The binder covers a mostly helical patch on an anti-sigma factor antagonist from Actinomycetota. Glycines leave part of this surface low and open, leucine, isoleucine and methionine make part of it greasy, and arginines and a lysine add positive charge. The binder is an antibody Fv, with a heavy chain (HC) and a light chain (LC). Nothing here has been assayed: every structure and every effect on binding is a model's prediction.

The target sequence: MMLGITEQFRDKWVLLQISGEIDMATGPELRQRIVQYVQEGHLHIILDLAKVDFIDSTGLGVLIGGLKRTRSHGGDLQCIGLSESLKEMFKLTGLDAVLTEKDV

The starting binder: VH: QVQLQESGPGLVKPSETLSLTCTVSGFSINLAIFDWIRQPPGKGLEWIGVIDPLGGTYYNSALRSRVSITKDTSKNQFSLKLSSVTAADTAVYYCASVNLLEDPDDLVLAYWGQGTLVTVSS VL: DVVMTQSPLSLPVTLGQPASISCKSSQSALTSDGRNLLYWFLQRPGQSPRRLIYLGSNRASGVPDRFSGSGSGTDFTLKISRVEAEDVGVYYCLQRHGYIYTFGGGTKVEIK

Co-folded model of the target and the binder:
């Protein structure tokens, strides 16, 4: 249940490829990484969740917190690559309207 | 504008099940964390348990065998059941919540109901 | 199981004077990302508890700046710089550890 994070820079966006689970044990690492990017002026973040197996309520808080941090500085945060189970979770919680790119 | 309101019977007989409902207005509970807390008369606060937005439940170890927390998102409600009650379960029962859209960073217990006294007596 | 110890149990104060309440935990509240999952609540007589301080030191919305939280790890302090009549009540600390919450035993603050 380790969290893997691989970063790539693409134009104004920082792409974070995430693997594993985002939960109370791993969420703090992801939160810290997002806070640091925003502090360094990287205000546009994409989270690629294609290899994420599970997100709990701590993980949801990290995603929402990241969105709020980026937008308060004029940026944005988006999630891509959601599995079918994560898509259903986002739809049921209403996060699909807030965190996913509409054209992807 | 956010309001949490506890409801249920104020008197429960020993050995029966205590059942309470908390109704939420002012935000949708889809991304809310809900807690039940109780306070015996003249004593401190005791956390009973929590239900998260995904339906996961976690309970105080001293109460785990007797407690069940559920929610009904269509009614914006969550509920507490505490089985096999005794006089020791007499307390004011509170519901409390945090909305992850407002408080995403591991915040807790932002909104509280006004509390309802439940007396366990024969 | 986490044990939370508050001191003092009772704190008589004079209006306009400072007050200080201690909360100690058997288990560190500090997360790997530097946050302390420690919270302070005030329960005024006859009322529901109200959150005062979150994450060790941040004031909740609408809480006067005479309230401050400090500390890290296992030892935390709530201070009131000048006690007002409305500050009377019982103060509780709470620690979140995982998905489990543990309240301290409470500190009753009263005038005189």
């Amino acid at each position: 249940m380790m969290l893997g994070i691989t970063e790539q820079f693409r134009d104004k966006w920082v792409l974070l490829q995430i693997s594993g689970e985002i939960d109370m044990a791993t969420g703090p690492e992801l939160r810290q990484r997002i806070v640091q990017y925003v502090q360094e002026g990287h205000l546009h973040i994409i989270l690629d969740l294609a290899k994420v197996d599970f997100i709990d309520s701590t993980g949801l808080g990290v995603l929402i917190g990241g969105l709020k941090r980026t937008r308060s500085h004029g940026g944005d945060l988006q999630c891509i690559g959601l599995s079918e189970s994560l898509k259903e979770m986002f739809k049921l919680t209403g996060l699909d309207a807030v965190l996913t790119e509409k054209d992807v | 504008q956010v309001q949490l309101q506890e409801s249920g019977p104020g008197l429960v007989k020993p050995s029966e099940t205590l059942s309470l409902t908390c109704t939420v207005s002012g935000f949708s509970i889809n991304l809310a964390i809900f807690d039940w807390i109780r306070q015996p008369p003249g004593k401190g606060l005791e956390w009973i348990g929590v239900i998260d937005p995904l339906g996961g439940t976690y309970y105080n170890s001293a109460l785990r065998s007797r407690v069940s927390i559920t929610k009904d998102t269509s009614k914006n409600q969550f509920s507490l059941k505490l089985s096999s009650v005794t006089a020791a379960d007499t307390a004011v029962y509170y519901c409390a919540s945090v909305n992850l859209l407002e408080d995403p960073d591991d915040l807790v217990l932002a909104y509280w109901g006004q509390g309802t006294l439940v007396t366990v007596s024969s | 199981d986490v044990v939370m110890t508050q001191s003092p149990l009772s704190l008589p104060v004079t209006l306009g004077q400072p007050a200080s309440i201690s909360c100690k935990s058997s288990q560190s509240a500090l997360t790997s990302d530097g946050r302390n999952l420690l919270y302070w609540f005030l329960q005024r007589p006859g009322q529901s508890p109200r959150r005062l301080i979150y994450l060790g030191s941040n004031r909740a919305s609408g809480v006067p700046d005479r309230f401050s939280g400090s500390g890290s790890g296992t030892d935390f302090t709530l201070k009131i710089s000048r006690v007002e009549a409305e500050d009377v009540g019982v103060y509780y600390c709470l620690q979140r550890h995982g998905y489990i919450y543990t309240f301290g035993g409470g500190t009753k603050v009263e005038i005189k």

Numbering runs sequentially along each chain and follows no antibody scheme. Binder residues carry an HC or LC label, and unlabelled residues are the target's. Each mutant is built from the parent sequence, meaning the best design so far, and judged against it.

The first mutant changes G to N at LC position 98 and Y to L at LC position 101, both in CDR-L3. The glycine only brushes M24, and the tyrosine has no lasting contact. With these mutations, the binder is predicted to grip the target about the same. LC N98 rests against M24, while LC L101 stays out of contact. The added packing seems to count for little, and neither mutation is kept.

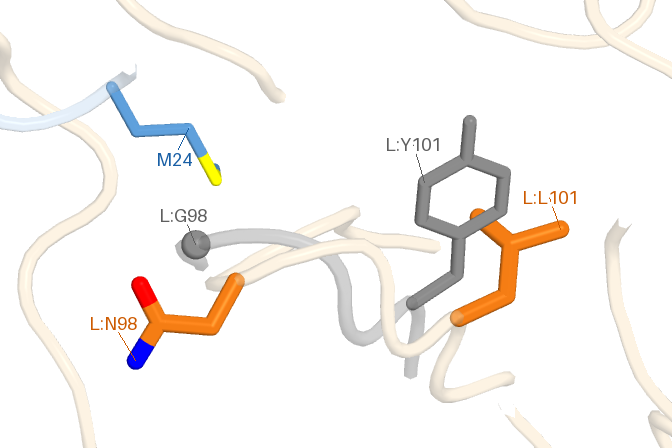
G to N at LC 98 and Y to L at LC 101, with old side chains gray, new ones orange and the target's M24 blue. Each close-up shows one of several predicted models, with close polar atoms joined by dashes; the text follows the consensus of the predictions, so the two can differ.

Next come D to S at HC position 52 and L to V at HC position 101. The aspartate, in CDR-H2, lies against S57. The leucine, in CDR-H3, leans on I64 while its backbone hydrogen-bonds to K68. In terms of predicted binding, this is a long step backward from the parent sequence. HC S52 hardly reaches S57, and HC V101 keeps the backbone bond but loses I64. Both side chains are probably too short.

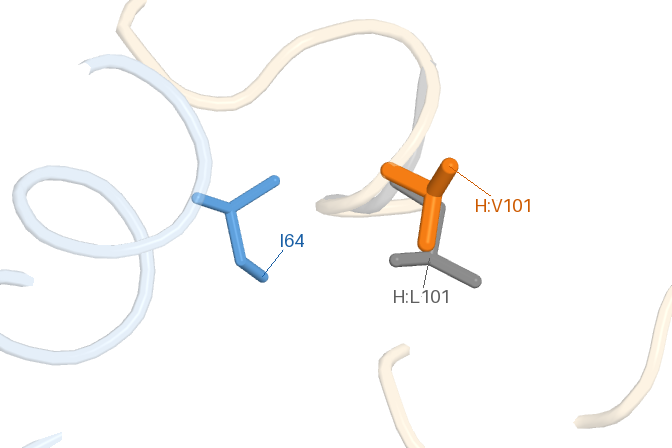
L to V at HC 101, beside the target's I64.

Another mutant takes D to F at both HC position 52 and LC position 33. HC D52 touches S57, while LC D33, in CDR-L1, meets P28 and Q32 and forms a salt bridge with R31. The modelled effect is to weaken binding greatly. No reliable pose emerges, so the new contacts are unknown, though a bulky, uncharged ring cannot replace a salt bridge.

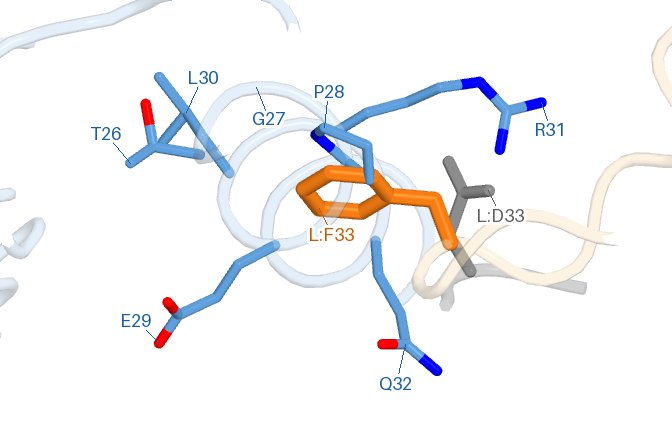
D to F at LC 33, laid onto the parent's pose near P28, R31 and Q32.

Now take L to R at HC position 107, in CDR-H3, with T to L at LC position 31, in CDR-L1. Neither old residue holds a steady contact. With this pair, the binder is expected to grip the target better, and the mutant becomes the parent sequence. HC R107 hydrogen-bonds to S57, as HC D52 now does too, and LC L31 grazes P28. Giving the serine polar partners is a plausible explanation, but neither mutation is tested alone.

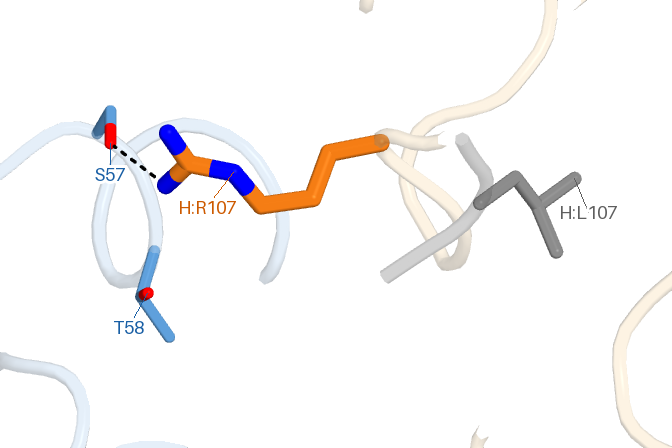
L to R at HC 107, with the target's S57 and T58.

The next mutant has D to E at LC position 33 and Y to N at LC position 99. The aspartate now touches P28 and pairs with R31. The tyrosine, in CDR-L3, covers M24 and hydrogen-bonds to D56 and T58. For computed binding, this is a step back. LC E33 preserves the salt bridge, but LC N99 retains only M24, and the bond from HC D52 to S57 goes. Asparagine likely lacks the reach of the tyrosine hydroxyl.

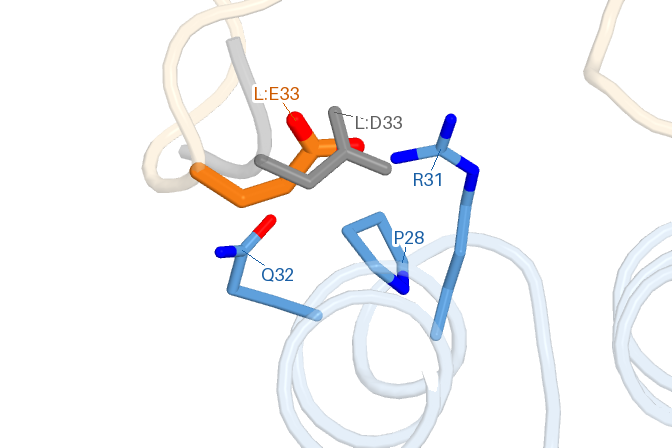
D to E at LC 33, among P28, R31 and Q32.

Within CDR-H3, L to Y at HC position 100 joins R to W at HC position 107. The leucine skims S57, L60 and I64, and the arginine bonds to S57. What these mutations do to predicted binding is weaken it. HC Y100 presses on S57, L60, G61 and I64 and bonds to the S57 backbone, while HC W107 meets G61. However, HC L101 loses I64, HC E102 its backbone bond to K68, and HC P104 its contact with G61. The rings may be displacing their own loop.

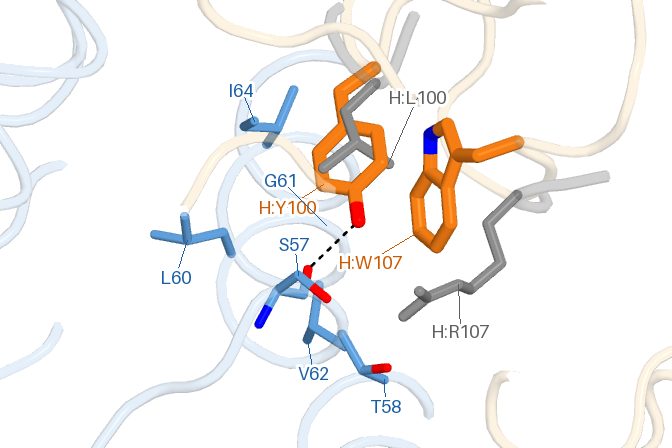
L to Y at HC 100 and R to W at HC 107, around S57, L60, G61 and I64.

In the same loop, P to D at HC position 104 comes with R to G at HC position 107. The proline nestles against G61, I64, G65 and K68, and the arginine bonds to S57. So changed, the binder grips the target worse in the model. HC D104 merely grazes K68, and HC G107 holds nothing. HC L100 takes over contacts with I64 and K68 from its neighbours, and HC D105 loses R69. A charged aspartate probably suits this glycine-rich helix face less well than a compact nonpolar ring.

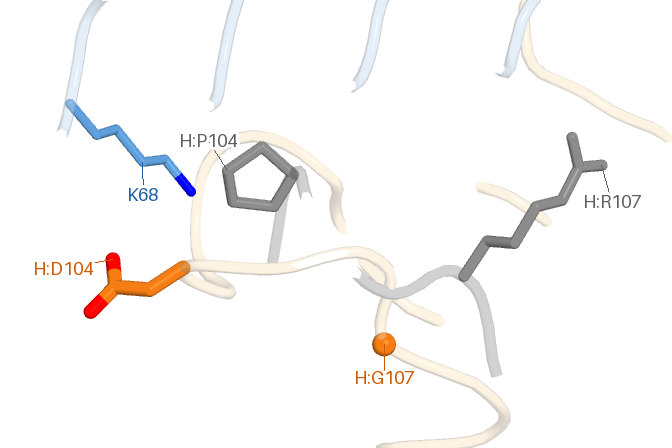
P to D at HC 104 and R to G at HC 107, shown with K68 and with the old binder laid onto the new pose.

A different pairing is P to R at HC position 104 and Y to S at LC position 99. The proline sits on the helix from G61 to K68, and the tyrosine engages M24, D56 and T58. In binding terms, the prediction is a large step backward. The model cannot place this mutant with confidence, perhaps because well-connected residues on both chains go at once.

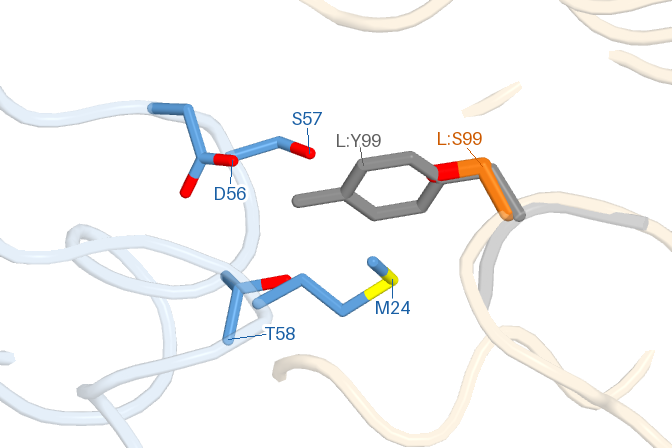
Y to S at LC 99, laid onto the parent's pose by M24, D56 and T58.

Consider P to Y at HC position 53, in CDR-H2, with R to Y at HC position 107. The proline lightly touches S57, the arginine's hydrogen-bond partner. The expected effect is much weaker binding. HC Y53 bonds to the S57 backbone and lies against S57, L60 and T93, while HC Y107 just reaches T58. Meanwhile HC N30 loses T93, HC L101 loses I64 and HC P104 loses G61. The new contacts appear to come at the expense of the wider fit.

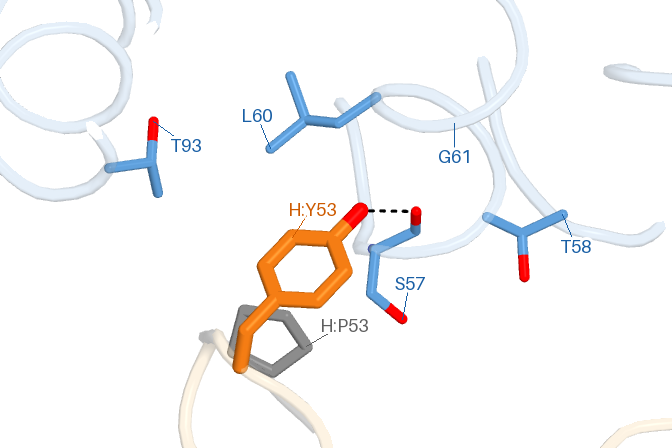
P to Y at HC 53, with S57, L60 and T93.

The next mutations are N to F at HC position 30, in CDR-H1, and L to A at HC position 100. The asparagine rests on T93, and the leucine skims S57, L60 and I64. With both, the binder is predicted to grip the target far worse. There is no trustworthy pose, so contacts cannot say which mutation is responsible.

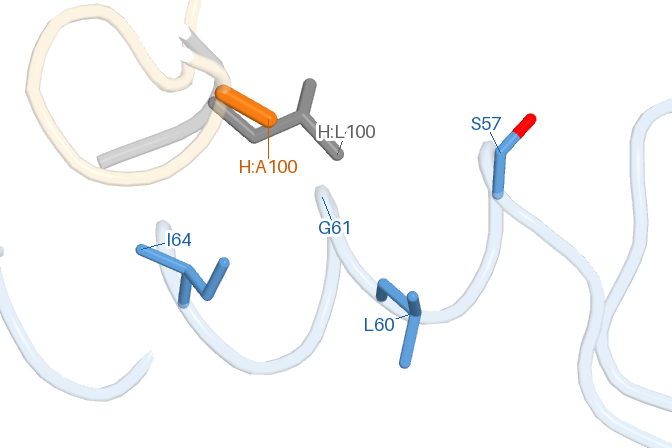
L to A at HC 100, laid onto the parent's pose near S57, L60, G61 and I64.

In CDR-L1, D to Q at LC position 33 accompanies R to W at LC position 35. The aspartate touches P28 and pairs with R31, while the arginine lies against R31 despite their like charges. For modelled binding, this is a step down from the parent sequence. LC Q33 meets P28, E29 and Q32, and LC W35 covers P28 and R31. LC L31 and HC I33 gain packing, but HC D52 loses S57 and HC P104 loses K68. Removing the repulsion apparently does not make up for these losses and the missing salt bridge.

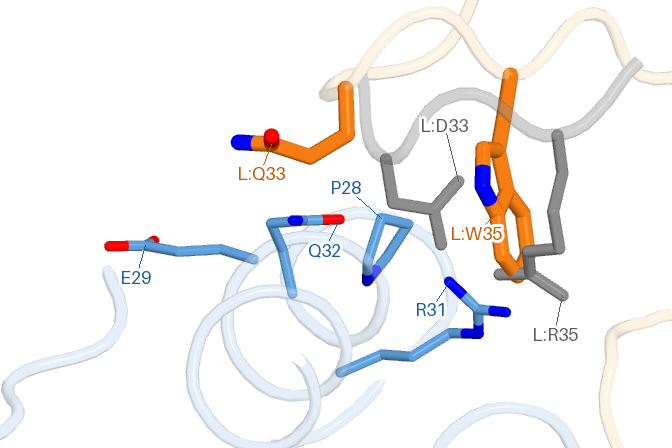
D to Q at LC 33 and R to W at LC 35, facing P28, E29, R31 and Q32.

Another mutant combines D to Q at HC position 52 with L to N at HC position 100. The aspartate touches and hydrogen-bonds to S57, and the leucine brushes S57, L60 and I64. What this does to computed binding is weaken it sharply. The pose is too uncertain to read, though a polar amide may be a poor neighbour for L60 and I64.

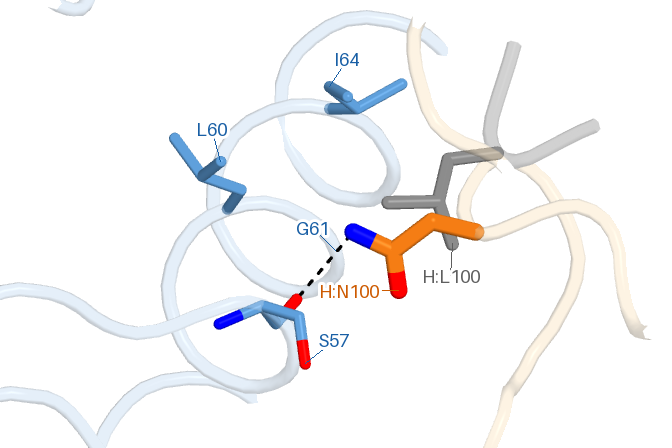
L to N at HC 100, with S57, L60, G61 and I64.

Then come D to G at HC position 105 and D to K at LC position 33. Both aspartates form salt bridges with R31, and HC D105, in CDR-H3, also pairs with R69. With these mutations, the binder's predicted grip is far worse, and no dependable pose is found. Removing one negative charge and reversing the other probably leaves this positive patch repelling the binder.

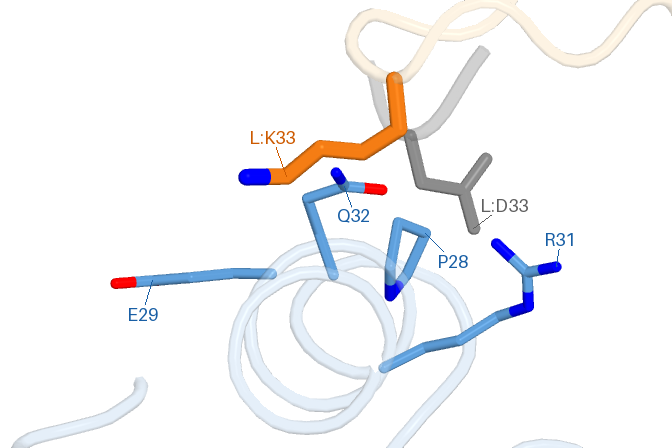
D to K at LC 33, laid onto the parent's pose beside P28, E29, R31 and Q32.

The next mutant has F to L at HC position 34, in CDR-H1, and R to Q at LC position 96, in CDR-L3. Neither old residue keeps a steady contact, although the arginine bonds to T58 in the starting design. In terms of predicted binding, this is an improvement, and both mutations enter the parent sequence. HC L34 stays out of contact, and LC Q96 grazes M24. HC L101 gains V98, while HC L31 loses L95 and HC D52 loses its hydrogen bond to S57. These contacts do not clearly explain the gain, which may reflect how the loops settle.

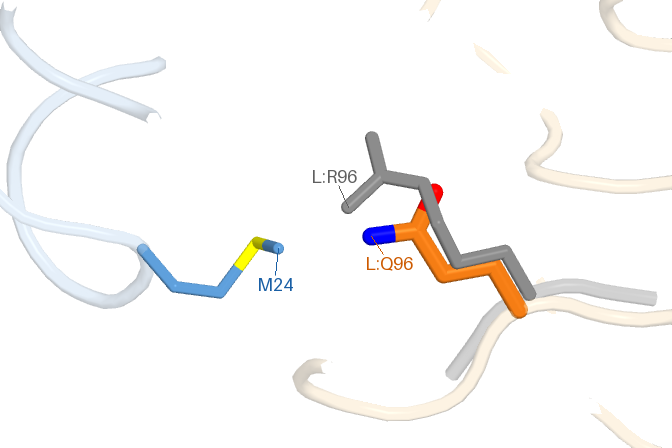
R to Q at LC 96, near the target's M24.

On that background, N to Q at HC position 30 is paired with D to N at HC position 52. The asparagine now only brushes T93, and the aspartate lies against S57. The predicted effect is to weaken binding. HC Q30 meets T93 and bonds to the L92 backbone, HC N52 stays on S57, and HC R107 adds a bond to the S57 backbone. HC L101 loses V98 and LC D33 its packing against R31, but this mixed picture offers no clear cause.

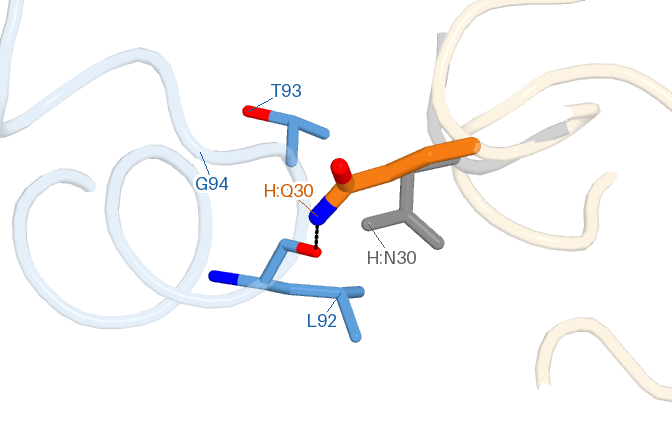
N to Q at HC 30, with L92, T93 and G94.

Now try L to I at HC position 31 and P to V at HC position 104. The leucine, in CDR-H1, touches I64 and T93, and the proline covers G61, I64, G65 and K68. With this pair, the binder is expected to grip the target far worse. HC I31 keeps the leucine's contacts and adds L95, but HC V104 misses G61 and I64. HC L101 loses V98, and the bonds from HC R107 to S57 and LC Y99 to T58 disappear. Proline may both fit the helix and hold CDR-H3 in shape.

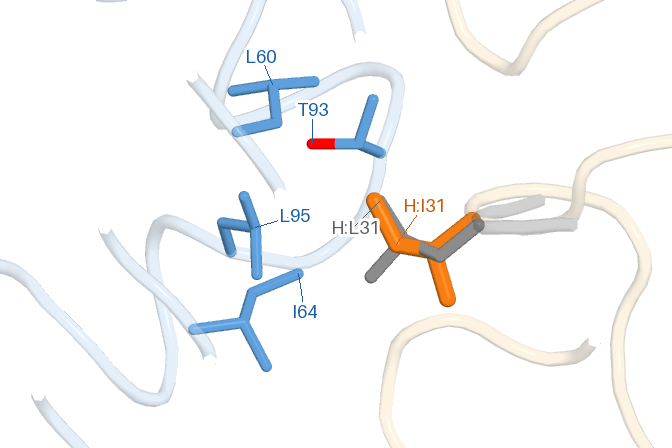
L to I at HC 31, among L60, I64, T93 and L95.

Back in CDR-H3, L to W at HC position 100 comes with D to E at HC position 105. The leucine skims S57 and I64, and the aspartate bridges R31 and R69. For predicted binding, this is a major step backward. HC W100 presses on S57, L60 and I64, and HC D52 regains its bond to S57, but HC L101 loses I64 and V98, and HC E105 pairs only with R31. The ring may crowd out its neighbour, and the longer acid may sit less well between the arginines.

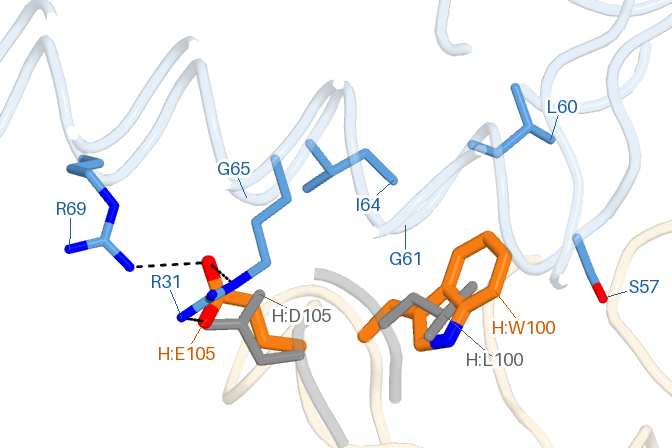
D to E at HC 105 and L to W at HC 100, with R31, S57, L60, I64 and R69.

The best design overall carries F to L at HC position 34, L to R at HC position 107, T to L at LC position 31 and R to Q at LC position 96. It is predicted to bind far better than the start, with a confidently modelled interface.

Its sequence: VH: QVQLQESGPGLVKPSETLSLTCTVSGFSINLAILDWIRQPPGKGLEWIGVIDPLGGTYYNSALRSRVSITKDTSKNQFSLKLSSVTAADTAVYYCASVNLLEDPDDRVLAYWGQGTLVTVSS VL: DVVMTQSPLSLPVTLGQPASISCKSSQSALLSDGRNLLYWFLQRPGQSPRRLIYLGSNRASGVPDRFSGSGSGTDFTLKISRVEAEDVGVYYCLQQHGYIYTFGGGTKVEIK

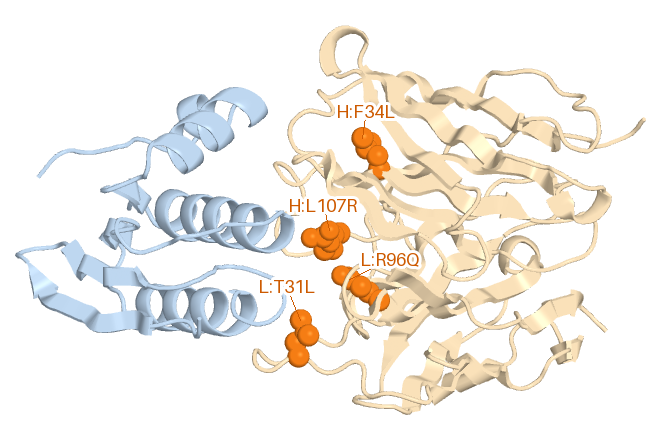
The whole final complex, with the target pale blue, the binder pale orange and side chains that differ from the start as orange spheres.

What does this target want from a binder? Because the mutations come in pairs, lessons about single positions are inferences. The predictions favor a CDR-H3 fitted closely to the helix, with proline at HC 104 over G61 and G65, leucine at HC 101 against I64 and V98, and the backbones of HC 101 and HC 102 bonded to K68. Leucines at HC 31 and HC 54 cover the greasy surface around I64, L60 and M89, though HC 54 is never varied.

On the polar side, they favor aspartates at HC 105 and LC 33 for the positive patch of R31 and R69, with aspartate at HC 52 and arginine at HC 107 beside S57. Tyrosine at LC 99 supplies both a ring for M24 and a hydroxyl for D56 and T58.

They argue against removing those acids, replacing the HC 104 proline, shortening LC Y99 or exchanging the lightly touching HC L100. Large rings at HC 53, HC 100 or HC 107 are also best avoided, since their new contacts come with losses nearby. The predicted gains come from keeping the established contacts' side chains and changing positions that have no steady hold on the target.